Recognition of an archaeal Alba-like protein by a nanobody

A proline set within a helix, with phenylalanine and leucine side chains around it, marked the site on the target, an archaeal protein containing a DNA/RNA-binding Alba-like domain. All structures and binding changes described here were predicted by computation, and none was confirmed by measurement.

Target sequence: MAEKKGNEKKENTKKKNKTSRPKRRFRINKKIEGKTGTIFIGHEDPFLYFPDMMSYFSRDEIEKVHLKARGKSISNAVNVAEQFKNRFSKEVKVEVKNVDIGTEEVPRKDRKGKIKMSFIDIMMTKLQDSESN

Starting nanobody: QVKLQESGGGLVQPGESLTLSCAVSVRLSDFYLLGWYRQAPGKQREMVASIDSGGNIDYLDSVKGRFTVSRDNTKNTVKLQMNSLKPEDTAIYYCNAWDLNPDNIRQYWGQGTQVTVSS

Predicted structure:
């Protein structure tokens, strides 16, 4: 019995240049309501949230910044809050002022009804240095 | 050292146009996010426009349709085309850049350029 070997190699090793990299359609889910900024934390690396956090903390009208996450993203919200606070302490001094946890109902994906999900809400504020020079 | 230098500010009448330019001392591709902020006297600084490395653009609602941000990677410049200027647009305009390489996460600011729209 003879076996045949097909020599079917992939033919797609041709395109390499600086434009071959897919464009990032990374869009942070965020909002401002009154004096409160809210950033919804997903699965992205923590540092990808830092520009929006700095933007909110750079605005004098913003008194509170909330980092909100659900389910598996809860750990990442903690990472984002703590890494920002520690990494940018020379630019802005912030603190975690409150942490709220709970359960909320969200619509099921692609089916009827709702599912309960755990959430975290990390509220951060700027530290005021009213005694400073 | 990364340096950002704004130019193109000035005094104009309502309805006129200005183009701001930001010269960047390193390649623009070194930055994840480039943009413009402004701060009026007695007011908070606010983001006006941003453009990321993938070409996604974000605008302050009050400038949508009037302002256009763009970049020229060959000349290492970021531009803000400001049309239909209003007295409310009077501010110091700052260029801003974010480096999000994991070993060098930081932001950079220019010194600002004044835009004054007479009433």
């Amino acid at each position: 019995m003879a076996e045949k070997k097909g020599n079917e190699k992939k033919e797609n090793t041709k395109k390499k240049n600086k434009t071959s990299r897919p464009k990032r359609r990374f869009r942070i889910n965020k909002k401002i309501e009154g004096k409160t900024g809210t950033i919804f934390i997903g699965h992205e690396d923590p540092f990808l949230y830092f520009p929006d956090m700095m933007s909110y903390f750079s605005r004098d009208e913003i008194e509170k910044v909330h980092l909100k996450a659900r389910g598996k993203s809860i750990s990442n919200a903690v990472n984002v809050a703590e890494q920002f606070k520690n990494r940018f302490s020379k630019e802005v001094k912030v603190e975690v002022k409150n942490v709220d946890i709970g359960t909320e109902e969200v619509p099921r994906k692609d089916r009827k009804g709702k599912i309960k999900m755990s959430f975290i809400d990390i509220m951060m504020t700027k530290l005021q240095d009213s005694e400073s020079n | 050292q990364v340096k950002l230098q704004e130019s193109g500010g000035g005094l104009v009448q309502p309805g006129e146009s200005l183009t701001l330019s930001c010269a960047v001392s390193v390649r623009l591709s070194d930055f994840y996010l480039l943009g413009w902020y402004r701060q009026a006297p007695g007011k908070q600084r606010e983001m006006v426009a941003s453009i990321d490395s993938g070409g996604n653009i974000d605008y302050l609602d009050s400038v949508k349709g009037r302002f256009t941000v763009s970049r020229d990677n060959t000349k290492n410049t970021v531009k803000l085309q400001m049309n239909s200027l209003k007295p409310e647009d009077t501010a110091i305009y700052y260029c801003n850049a974010w480096d999000l390489n994991p070993d060098n996460i930081r932001q950079y600011w220019g010194q600002g350029t004044q835009v004054t729209v007479s009433s």

Numbering runs sequentially along each chain and follows no antibody scheme. Initially, the nanobody's Leu33 (CDR1), Trp98 and Leu100 (CDR3) gathered around that proline, target Pro51. Its Pro102 and Ile105 rested on target Phe47, and its Asp58 (CDR2) formed a salt bridge with target Lys30. Each mutant was made from, and compared with, the best design so far, called the template.

(1) Consider Tyr32Leu with Pro102Ile, which were predicted to hurt binding greatly. In the template, Tyr32 of CDR1 lay against target Leu48, and Pro102 of CDR3 against target Phe47. The mutant could not be placed reliably. Both replacements were hydrophobic, so shape or loop conformation may have mattered, but neither could be blamed alone.

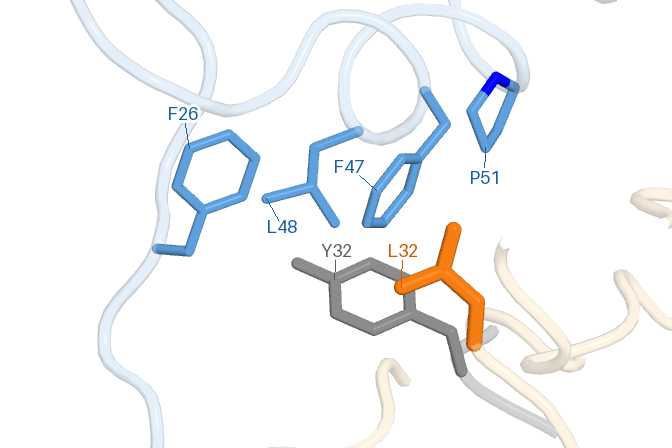
Tyr32Leu overlaid on the template's pose near target Phe26, Phe47, Leu48 and Pro51, with the old side chain gray, the new one orange and target residues blue. Only one of the repeated predictions is pictured each time, with dashes for its possible hydrogen bonds; the text follows the consensus of the predictions, so the two can differ.

(2) The modelled affinity of the Tyr32Phe, Pro102Ala mutant seemed lower than the template's. Phenylalanine kept the ring that had met target Leu48, while alanine removed the one beside target Phe47. No dependable pose emerged to show which mutation was responsible.

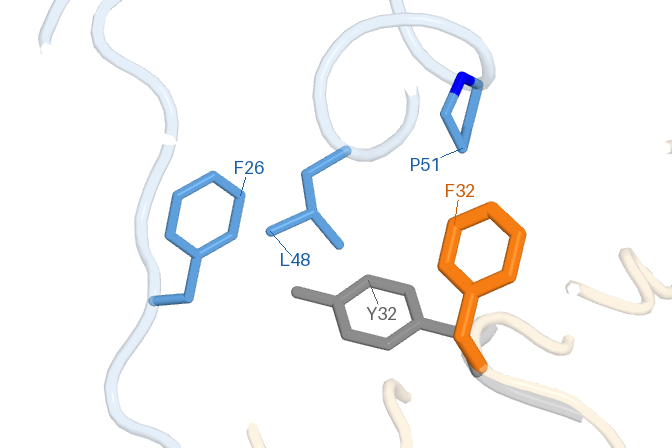
Tyr32Phe overlaid on the template's pose near target Phe26, Leu48 and Pro51.

(3) The predicted effect of Asp99Asn on binding was strongly negative. This CDR3 aspartate had no lasting contact with the target, and the mutant's placement was uncertain, so the contacts did not explain the loss.

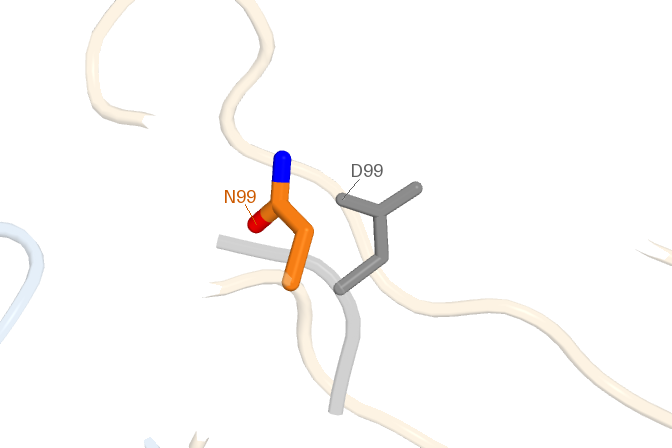
Asp99Asn, with no target residue near enough to draw.

(4) Asn56Asp was predicted to roughly preserve affinity. In CDR2, the asparagine had grazed target Arg25 and Phe26, whereas the aspartate formed a salt bridge with Arg27. The pose shifted and binder Ile105 left target Arg87, perhaps offsetting the new charge pair. The starting design remained the template.

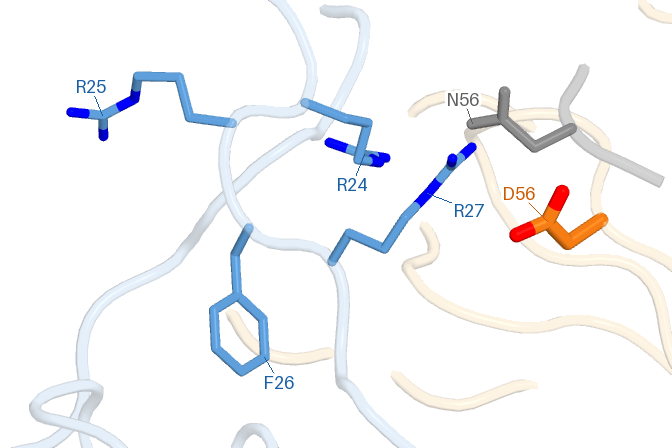
Asn56Asp beside target Arg24, Arg25, Phe26 and Arg27.

(5) With Leu33Trp on the binder, computed affinity increased. Both side chains lay against target Pro51, but the broad indole probably covered it better, since aromatic faces pair well with proline rings. This mutant became the template.

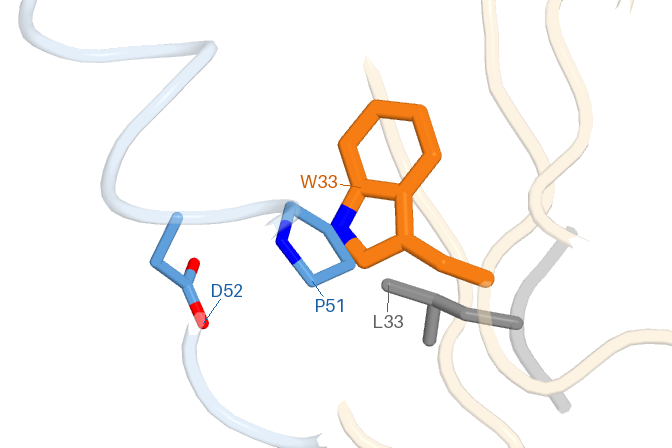
Leu33Trp beside target Pro51 and Asp52.

(6) When Tyr32Lys and Gly54Thr were introduced, the modelled complex was much weaker. Tyr32 had been touching target Pro22, Leu48 and Pro51, and the backbone of Gly54 in CDR2 had hydrogen-bonded to target Arg25. No reliable pose remained. A charge on the nonpolar patch or a less flexible backbone could have been responsible.

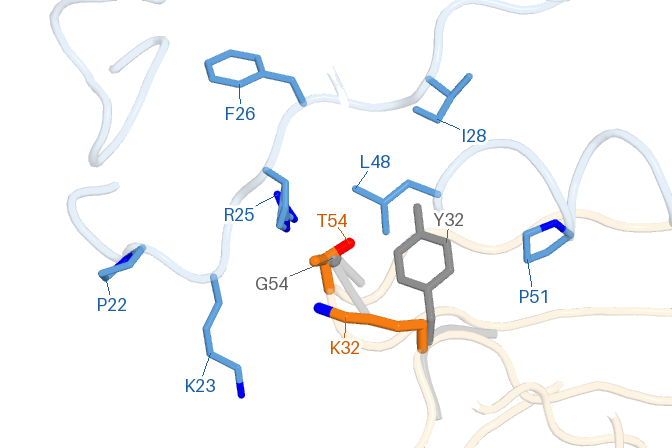
Tyr32Lys and Gly54Thr among target residues including Pro22, Arg25, Leu48 and Pro51.

(7) Consider Asp99Asn again, now alongside Trp33: it was predicted to help binding. Residue 99 still made no steady target contact. However, binder Tyr32 gained packing against target Phe47 and a hydrogen bond to its backbone, while binder Leu100 left target Phe47, Leu48 and Pro51. The effect thus appeared indirect and dependent on residue 33, the only difference from mutant 3. Asn99 joined Trp33 in the template.

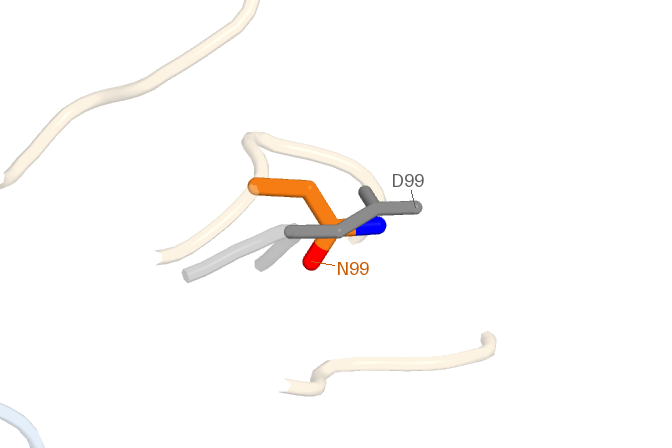
Asp99Asn, with no target residue within drawing range.

(8) The computed affinity of the Trp33Glu, Asn101Asp mutant appeared far lower than the template's. Trp33 had covered target Pro51, whereas Asn101 of CDR3 had no regular partner. The mutant had no trustworthy pose. Loss of the indole was a plausible cause, though this pair could not establish it.

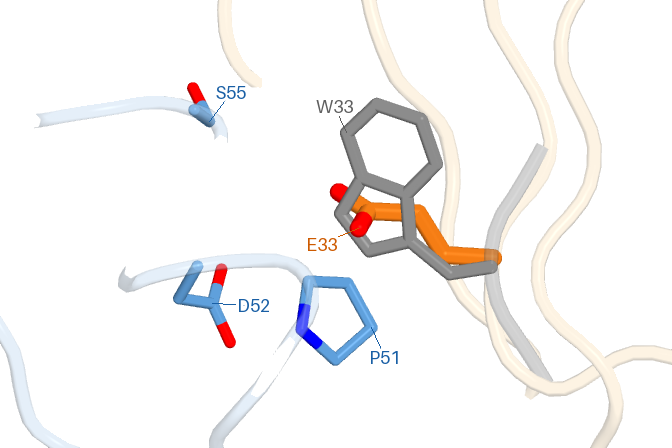
Trp33Glu overlaid on the template's pose near target Pro51, Asp52 and Ser55.

(9) The predicted effect of Phe31Leu with Trp33Glu was sharply negative. Position 31 in CDR1 made no steady contact before or after. Glu33 still reached target Pro51, but brought its negative charge close to target Asp52, a likely repulsion. The pose moved, and binder Tyr32 lost its hold on target Phe47 and Pro51.

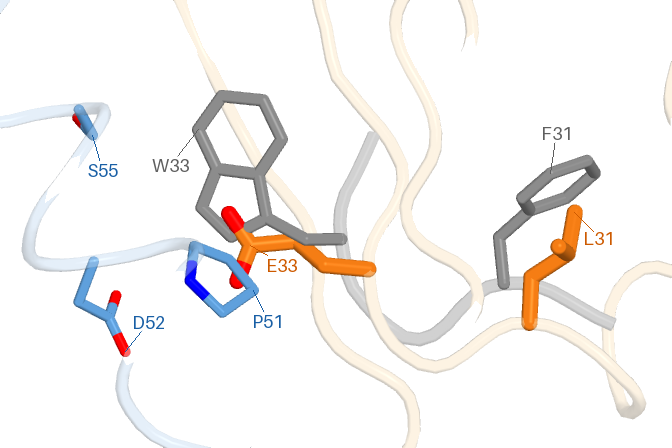
Trp33Glu and Phe31Leu, shown with target Pro51, Asp52 and Ser55.

(10) Trp33Glu alone was predicted to reduce affinity greatly. It therefore needed neither of its earlier companions to do harm. Although no pose was dependable, the likely fault lay in trading an aromatic cover on target Pro51 for a carboxylate near target Asp52.

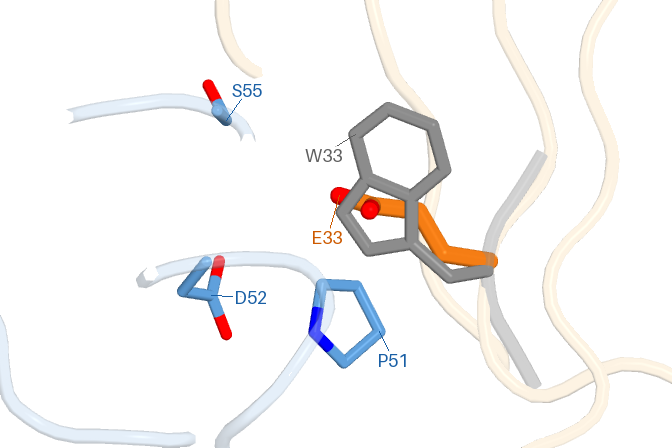
Trp33Glu laid onto the template's pose beside target Pro51, Asp52 and Ser55.

(11) With Asp58Ser on the binder, computed affinity fell steeply. In this template Asp58 only brushed target Lys30, and the mutant could not be positioned with confidence. Attraction to nearby basic residues may have been lost, but so light a contact did not account for the size of the fall.

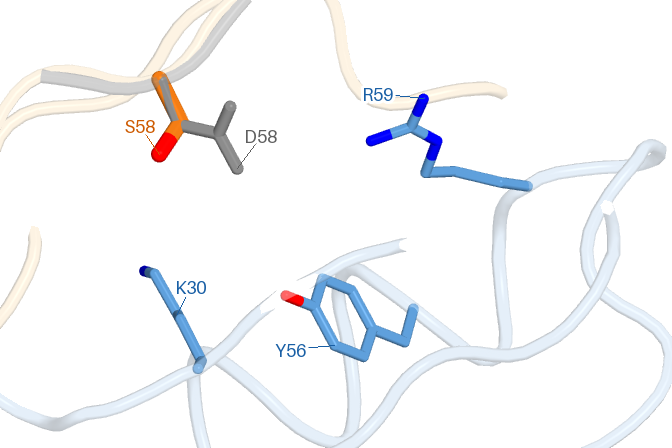
Asp58Ser overlaid on the template's pose near target Lys30, Tyr56 and Arg59.

(12) When Gln107Leu was introduced, the modelled complex was about as tight as before. The CDR3 glutamine had skimmed target Met54 and Glu91, and leucine settled against Glu91. A nonpolar group presumably gained little beside an acid, and Gln107 was retained.

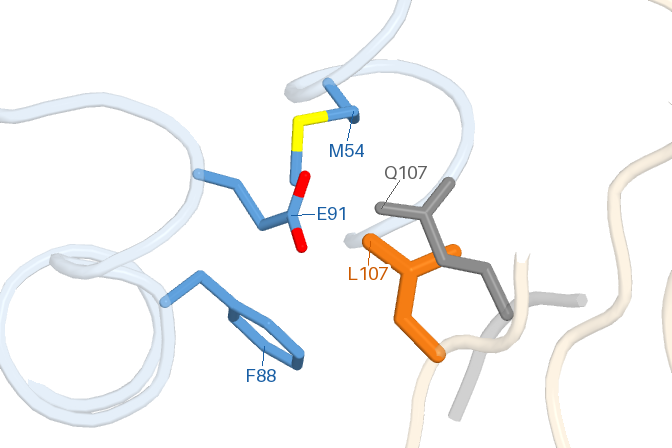
Gln107Leu beside target Met54, Phe88 and Glu91.

(13) Consider Ser53Ala, which was predicted to hurt binding. The CDR2 serine had lightly touched target Pro22, Lys23 and Arg24, whereas alanine kept no steady contact. The hydroxyl apparently contributed even at this loosely held edge.

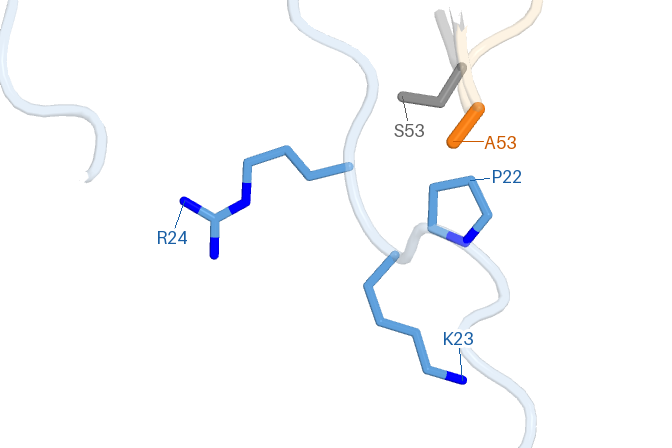
Ser53Ala beside target Pro22, Lys23 and Arg24.

(14) The modelled affinity of the Asp30Pro, Ile105Pro mutant seemed far higher than the template's. In CDR1, Pro30 grazed target Arg25 where aspartate had lacked a partner, and in CDR3, Pro105 kept isoleucine's contact with target Phe47. The pose shifted: binder Trp33 gained a hydrogen bond to target Asp52 and contact with Ser55, and framework Tyr37 met target Ser58, while binder Tyr32 released target Phe47 and Leu48. The prolines may have stiffened the loops in favor of this arrangement, but their shares were not separated. Both entered the template.

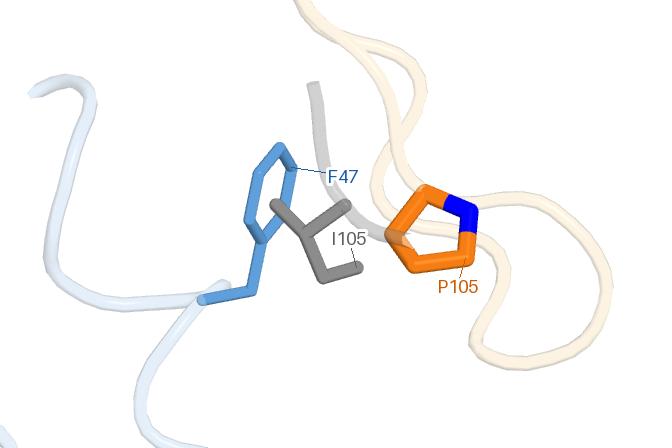
Ile105Pro beside target Phe47, with the earlier binder laid onto the new pose.

(15) The predicted effect of Ser53Phe with Asp58Asn was strongly negative. In the shifted template, Ser53 hydrogen-bonded to the backbone of target Phe26, and Asp58 formed a salt bridge with target Arg59. The mutations removed both hydroxyl and charge, and no credible pose survived. Either loss, or the added bulk, could have been responsible.

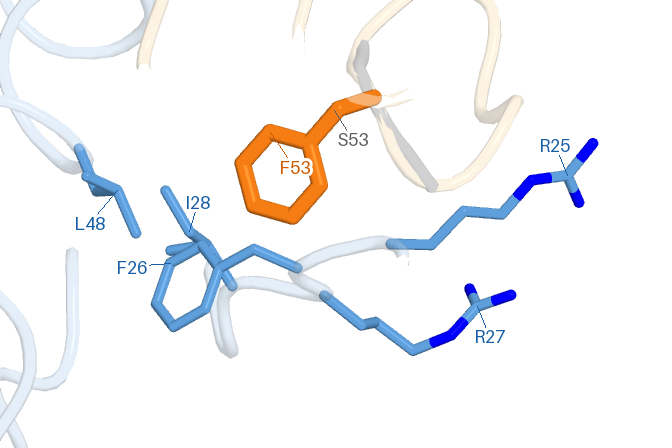
Ser53Phe overlaid on the template's pose near target Arg25, Phe26, Arg27, Ile28 and Leu48.

(16) Ser53Thr was predicted to leave affinity about level with the template's. Threonine kept the hydrogen bond to the backbone of target Phe26, suggesting that a small hydroxyl-bearing residue sufficed here. Ser53 was retained.

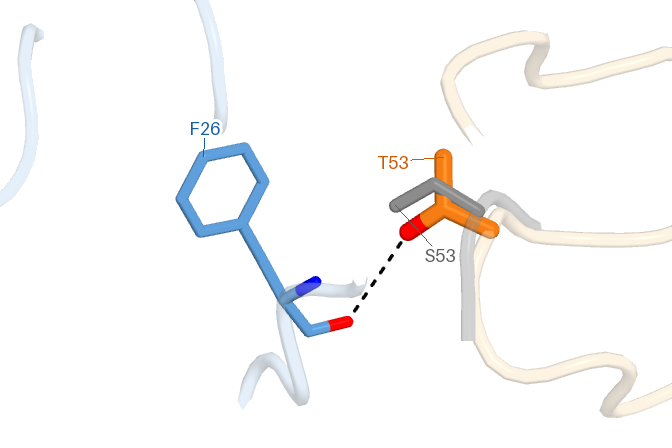
Ser53Thr beside target Phe26.

(17) With Pro105Val on the binder, computed affinity decreased greatly. Valine still touched target Phe47, and its backbone gained a hydrogen bond to target Arg87. Yet the pose moved, parting binder Trp33 from target Asp52 and Ser55, and binder Tyr37 from target Ser58. Since isoleucine, valine and proline all reached Phe47, proline's value probably lay in constraining the backbone. The template was kept.

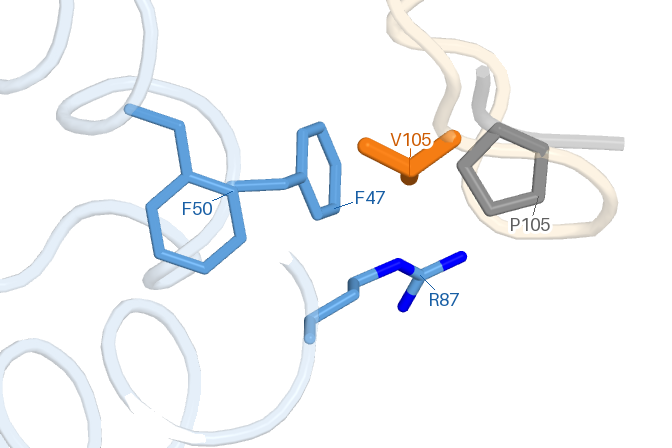
Pro105Val near target Phe47, Phe50 and Arg87, with the earlier binder laid onto the new pose.

The best design overall was mutant 14, which carried Asp30Pro, Leu33Trp, Asp99Asn and Ile105Pro. Its interface was modelled with confidence, and it was predicted to bind far better than the starting nanobody.

Final sequence: QVKLQESGGGLVQPGESLTLSCAVSVRLSPFYWLGWYRQAPGKQREMVASIDSGGNIDYLDSVKGRFTVSRDNTKNTVKLQMNSLKPEDTAIYYCNAWNLNPDNPRQYWGQGTQVTVSS

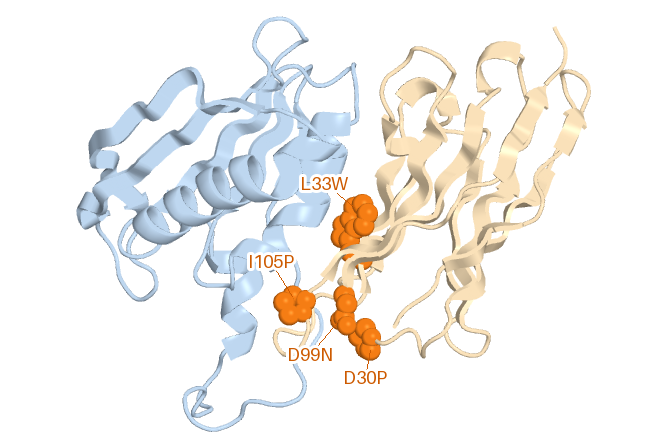
The whole final complex, with the target pale blue, the binder pale orange and side chains that differ from the start as orange spheres.

For this target, the predictions favored a hydrophobic cover over the helical patch around Phe47 and Pro51, supplied by binder Trp33, Trp98, Leu100 and Pro105. Tryptophan suited position 33, where it could both cover target Pro51 and hydrogen-bond to Asp52. Loop shape also seemed important: proline, which arrived together with Pro30, was preferred to valine at 105, and asparagine was favored at 99 only once Trp33 was present.

Around that core, the models favored polar partners, with serine or threonine at binder position 53 for the backbone of target Phe26, and aspartate at 58 for target Arg59. Binder Asp52 and Asp61 also paired with target Lys30 and Arg59, and framework Tyr37 and Met47 lay against target Ser58, though these positions were never varied. The predictions argued against glutamate at 33, removing the hydroxyl at 53 or the charge at 58, and judging a mutation by one new contact when the whole pose had moved.